The target is a bacterial PBS lyase.

Target sequence: MRYQQSAPMSRSEAETSLQSGDVESICETMVSLAFHDPDLEWVQEQCLMLSSHSDPRVRSVAATCLGHLARIHGNLDLTRVLPCLKALLLDSLTAGYAETALSDIRIFVHPLD

Starting minibinder sequence: MSRERLKELAYYGLELLNNLEEDEAVRLLEEEMRGEDAEDVAFVVYYIRNQGKSFKKFGIKPQHSPYQ

All structures and outcomes described here are computed predictions, not experimental measurements.

The first trial introduces V44L in helix 3 of the binder, where V44 has no stable contact with the target. The variant ranks far higher than the starting design and becomes the baseline. L44 only grazes target I107, while binder F58 gains a contact with target V61. So small a direct contact hardly explains the gain, although the larger side chain may help seat helix 3.

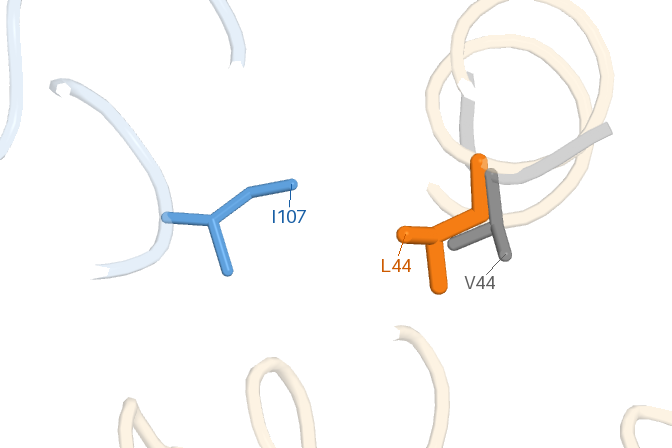
V44L beside target I107, with the old side chain in gray, the new one in orange and the target in blue. Throughout, dashed lines are the polar contacts of just the one model drawn; the discussion ignores those that don't recur across predictions.

In helix 1, K7W replaces a lysine that rests against target F108. This mutation is predicted to diminish binding sharply and is not kept. No reliable bound arrangement emerges, so the contacts of W7 are unknown. A rigid indole ring may not fit where the slender, flexible lysine lies.

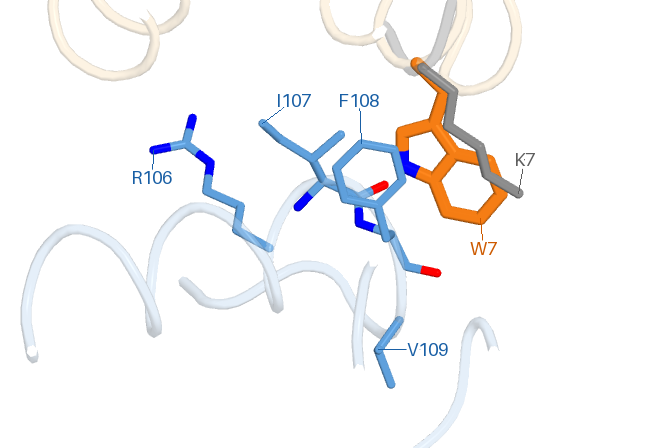
K7W overlaid on the baseline pose, with target R106, I107, F108 and V109.

A10K, one turn further along helix 1, changes an alanine that sits against target I107. The design ranks far lower, and A10 stays. The variant cannot be placed on the target with confidence. A methyl group probably suits this close hydrophobic contact, whereas lysine would crowd it and bring in a charge that is costly to bury.

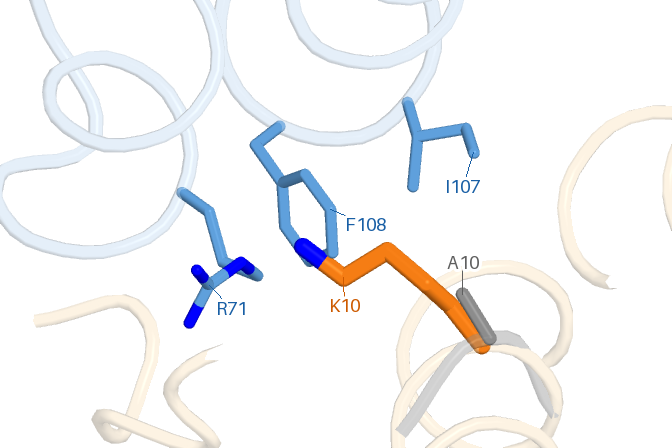
A10K overlaid on the baseline pose, with target R71, I107 and F108.

The next trial tests Y47L in helix 3. The tyrosine lies across target S103, D104 and I107 and forms a hydrogen bond to D104. Predicted binding is greatly diminished, leaving the baseline unchanged. The position of the variant on the target is uncertain. Leucine remains hydrophobic but offers neither the broad ring nor the hydroxyl, and either loss could matter on this partly polar surface.

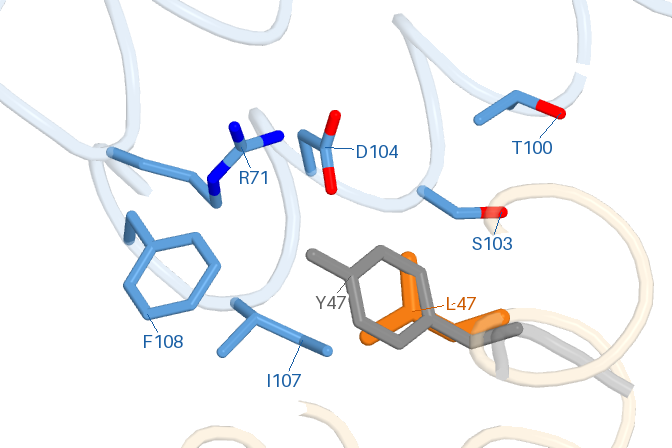
Y47L among target R71, T100, S103, D104, I107 and F108.

Q51K alters a helix 3 glutamine that touches target T100 and also hydrogen-bonds to D104. It ranks higher and is carried forward. K51 retains the T100 contact and forms a salt bridge with D104; elsewhere, binder K7 gains contact with target I107, and binder S54 with target Y97. Pairing with the aspartate appears to outweigh any repulsion from target R71, which lies close to the new positive charge.

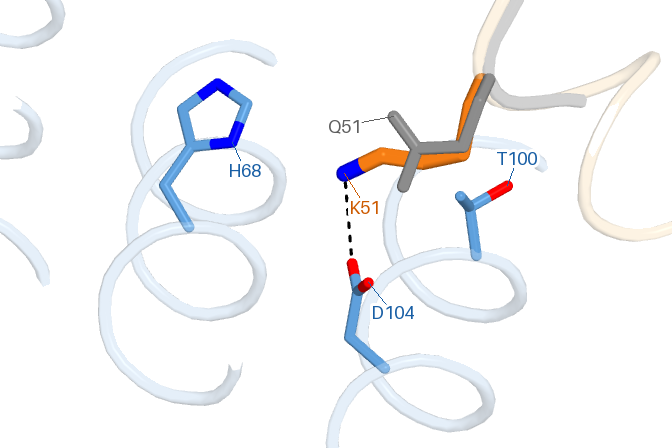
Q51K with target H68, T100 and D104.

Near the start of helix 1, R3E reverses the charge of an arginine that hydrogen-bonds to the backbone of target I107 and F108 and leans on P111. The variant falls far lower in the ranking and is discarded. It has no dependable docked structure. Arginine can donate hydrogen bonds to the carbonyls exposed at the end of this target helix, and glutamate's inability to do so is a likely cause.

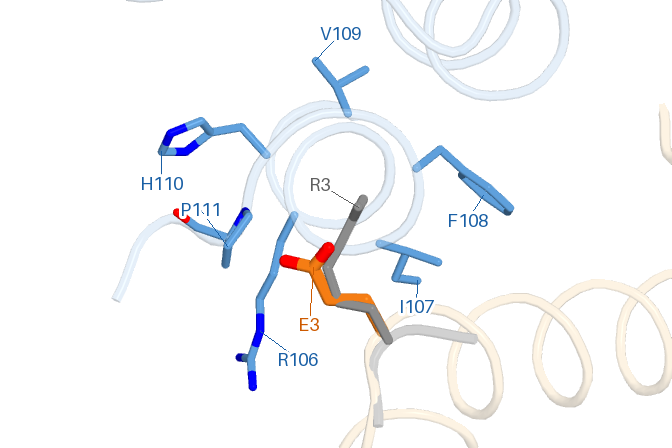
R3E overlaid on the baseline pose, with target R106 through P111.

F43D puts an aspartate in helix 3 in place of a ring that covers target S103, R106 and I107. The prediction is for strongly diminished binding, so F43 is retained. D43 makes no lasting contact, and the binder shifts. Its Y11 gains a hydrogen bond to the target R71 backbone, but its R3 loses the bond to the target F108 backbone, and its N50 and S54 leave target T100 and Y97, respectively. Despite the nearby arginine, this site seems to call for a broad nonpolar face rather than an acid.

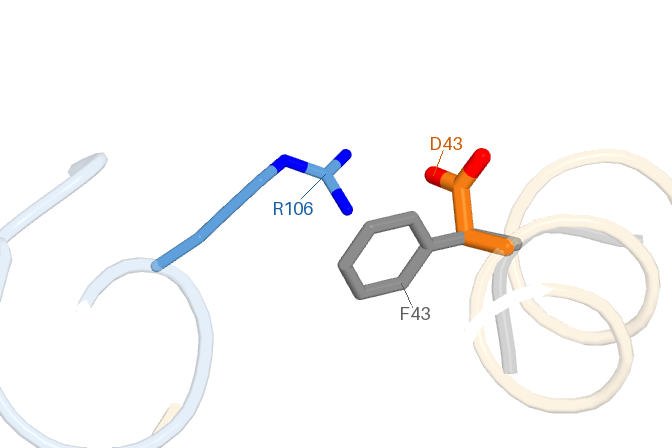
F43D near target R106, with the earlier binder overlaid on the variant's pose.

Further along helix 3, S54I replaces a serine that hydrogen-bonds to target T64 and touches Y97. The mutation is predicted to boost binding and joins the baseline. I54 nestles against target Y97 and T100. Added nonpolar contact with the ring and the threonine probably more than repays the loss of the serine's hydrogen bond, and of the bond from binder R3 to the target F108 backbone.

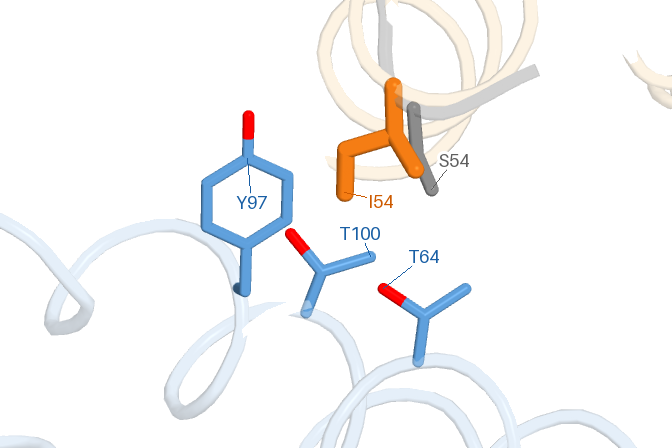
S54I with target T64, Y97 and T100.

R3V+H64E changes both ends of the binder. In the current baseline, R3 hydrogen-bonds to the backbone of target R106 and I107 and contacts P111, while H64, in the C-terminal loop, just brushes target Y3. The pair ranks far lower, and neither mutation is adopted. No convincing complex is predicted. The loss of the arginine's hydrogen bonds is a plausible cause, but this trial cannot separate it from the new charge in the loop.

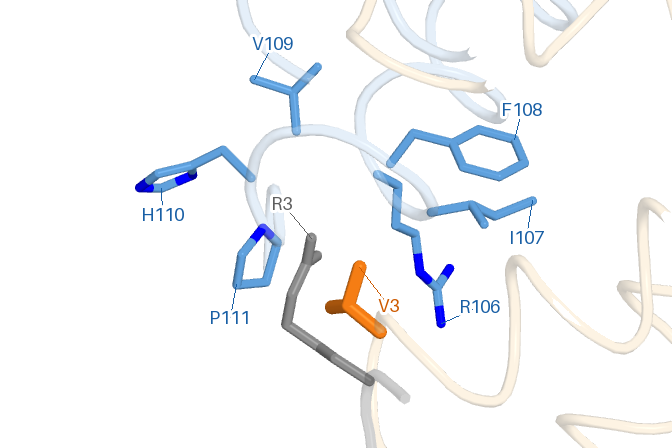
R3V, from R3V+H64E, overlaid on the baseline pose with target R106 through P111.

R3Q alone substitutes a neutral, polar side chain for the same arginine, with its contacts to target R106, I107 and P111. Binding is predicted to diminish greatly, and the baseline keeps R3. Again, the binder has no well-defined placement. Glutamine can donate hydrogen bonds, so that ability alone seems insufficient; the reach, positive charge or multiple donors of arginine may be needed.

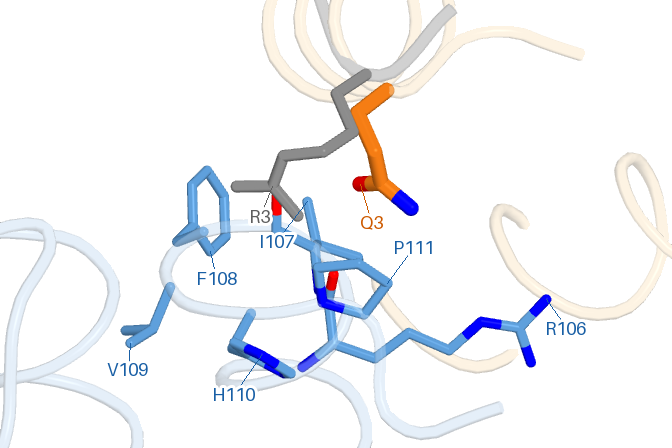
R3Q overlaid on the baseline pose, with target R106 through P111.

R3Q+Y11R combines that mutation with another in helix 1, removing the arginine next to target P111 and replacing a tyrosine that contacts target R71 and F108. This design ranks far lower than the baseline and is set aside. Its contacts cannot be assigned reliably. Since R3Q alone has a similar outcome, it could account for the drop, and an arginine at position 11 evidently does not compensate.

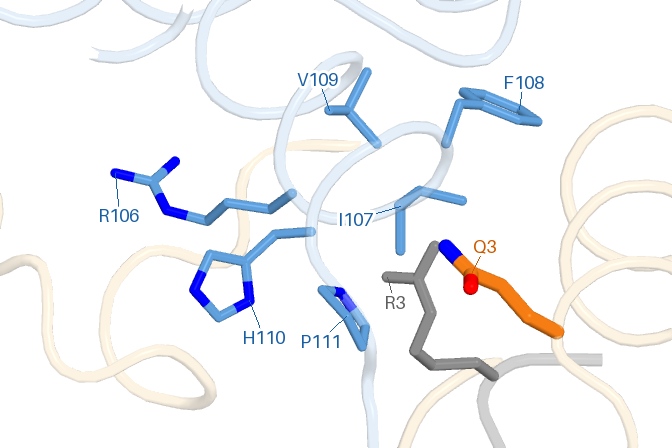
R3Q, from R3Q+Y11R, with target R106 through P111.

In F43L+H64I, aliphatic residues replace the helix 3 ring lying on target S103, R106 and I107 and the loop histidine that skims target Y3. Together they are predicted to diminish binding substantially, and both are dropped. L43 contacts only target R106, and I64 has no consistent partner. Binder K7 and A10 lose target I107, although binder Y11 gains a hydrogen bond to the target R71 backbone. Looser packing around I107 may be responsible, but neither mutation is tested alone.

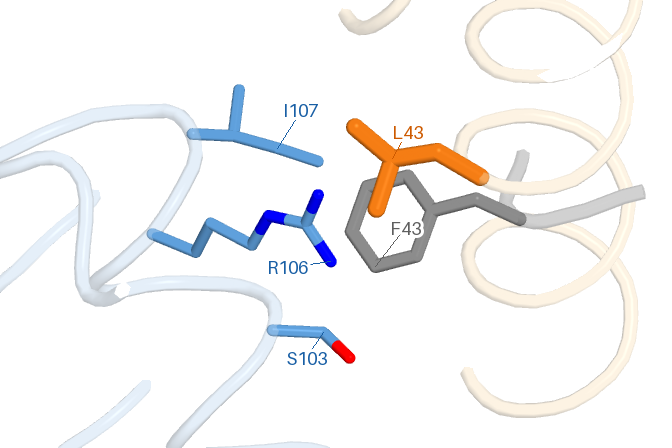
F43L, from F43L+H64I, with target S103, R106 and I107.

N19D adds a negative charge at a helix 1 position with no regular target contact. The ranking is essentially unchanged, and the baseline stays as it is. D19 likewise finds no steady partner, and a new hydrogen bond from binder K57 to target Y97 brings no evident benefit. The position probably tolerates the change because it lies outside the main contact surface.

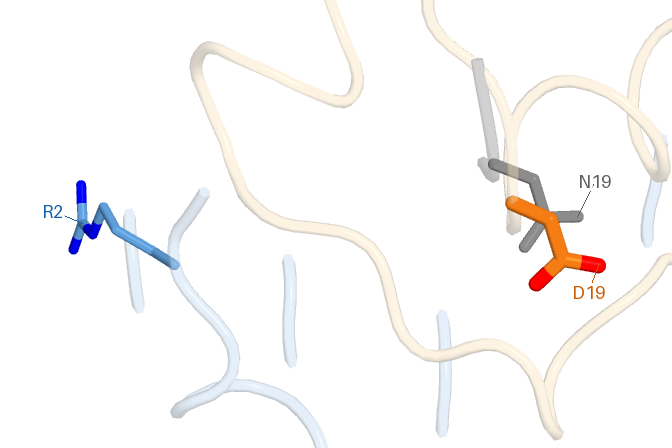
N19D with target R2.

Y11R is next tested by itself, replacing the helix 1 tyrosine that rests on target R71 and F108. Predicted binding remains about the same, and the mutation is not taken up. R11 keeps the F108 contact but not the one with R71. The aliphatic stem of arginine may stand in for the ring, and this tolerance supports R3Q as the cause of the drop with R3Q+Y11R.

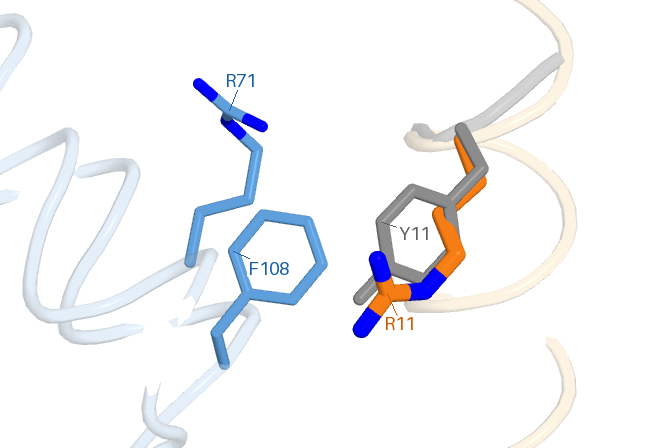
Y11R with target R71 and F108.

Y46K+F58Y changes two aromatic residues of helix 3. Y46 touches and hydrogen-bonds to target E99, while F58 lies against target V61, T64 and Y97. The combination ranks higher and becomes the baseline. K46 forms a salt bridge with E99, and Y58 keeps V61 and T64 while exchanging Y97 for target V31. Binder N50 also gains a hydrogen bond to target T100. The charge pair and the altered ring packing could each contribute, so the gain belongs to the two mutations jointly.

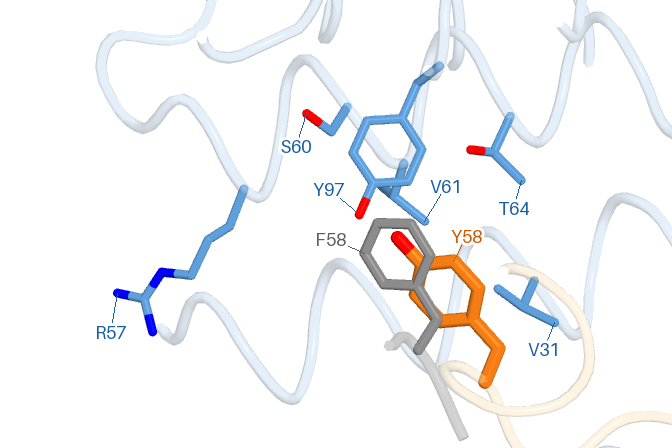
F58Y, from Y46K+F58Y, with target V31, R57, S60, V61, T64 and Y97.

Y47S+K61L replaces the helix 3 tyrosine that spans target S103, D104 and I107 and hydrogen-bonds to D104, along with a loop lysine in marginal contact with target F35. The result ranks far lower and is not retained. S47 scarcely reaches the tyrosine's partners, and binder K57 loses contact with target Y97. L61, however, lies along target Y3, Q4 and Q5 and makes a main-chain hydrogen bond with Q4. In light of Y47L, the likeliest reading is that these loop contacts cannot make up for the missing tyrosine, though the two effects are not separated.

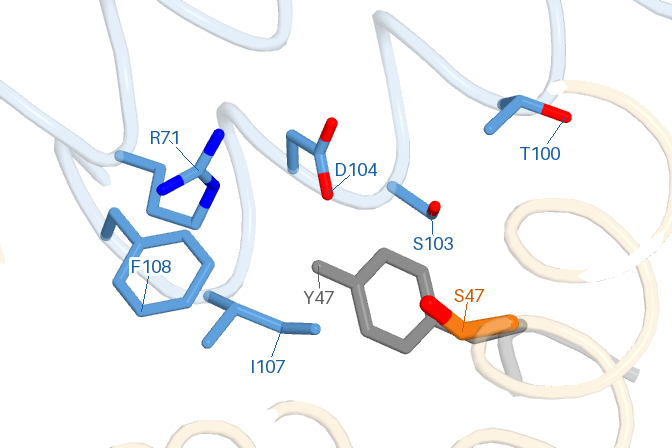
Y47S, from Y47S+K61L, with target R71, T100, S103, D104, I107 and F108.

K7F+K51D exchanges two lysines. K7 in helix 1 contacts target I107 and F108, and K51 in helix 3 touches target T100 and pairs with D104, close to R71. The mutations are predicted to diminish binding severely, so both lysines remain. F7 touches only F108, and D51 forms a salt bridge with R71 instead of D104. Binder Y47 gains a hydrogen bond to target R71 and binder I60 meets target H68, but binder Y11 and K57 lose target F108 and Y97, respectively. An acid near D104 may be unfavorable, as may a ring at position 7, consistent with K7W; their shares are unknown.

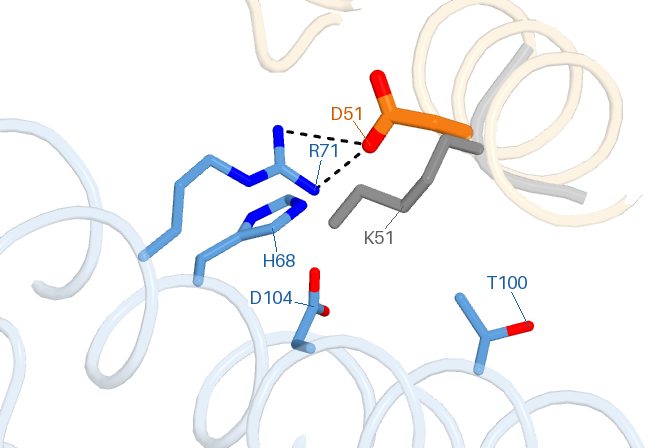
K51D, from K7F+K51D, with target H68, R71, T100 and D104.

The best design overall is V44L+Y46K+Q51K+S54I+F58Y, which ranks far higher than the start and has a confidently predicted interface.

Final sequence: MSRERLKELAYYGLELLNNLEEDEAVRLLEEEMRGEDAEDVAFLVKYIRNKGKIFKKYGIKPQHSPYQ

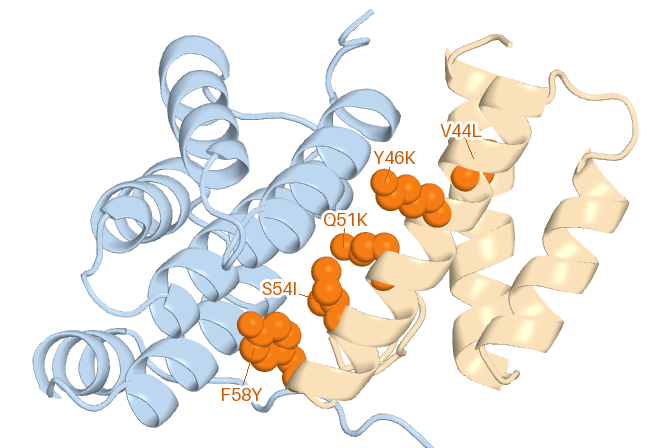
The whole final complex, with the target in pale blue, the binder in pale orange and the side chains that differ from the start as orange spheres.

The predictions favor a binder that closely surrounds the target helix running from Y97 to V109, especially I107. On binder helix 1, this means arginine at position 3 to hydrogen-bond to the backbone at the target helix's end, L6 and a small A10 against I107, and a flexible lysine at 7 alongside I107 and F108. On helix 3, it means phenylalanine at 43 and tyrosine at 47 over target S103 and I107, with the tyrosine also bonding to D104. Leucine is preferred to valine at 44, despite little direct contact.

Further along helix 3, the predictions favor lysine at 51 opposite target D104 and a hydrophobic isoleucine at 54 against target T64, Y97 and T100. Lysine at 46, facing target E99, and tyrosine at 58, on target V31, V61 and T64, are supported as a pair. Binder position 11 tolerates arginine and position 19 aspartate, without predicted gain. The changes to avoid are replacing binder R3, adding a bulky ring at 7 or a long charged side chain at 10, removing the rings at 43 or 47 and, less certainly, placing an acid at 51.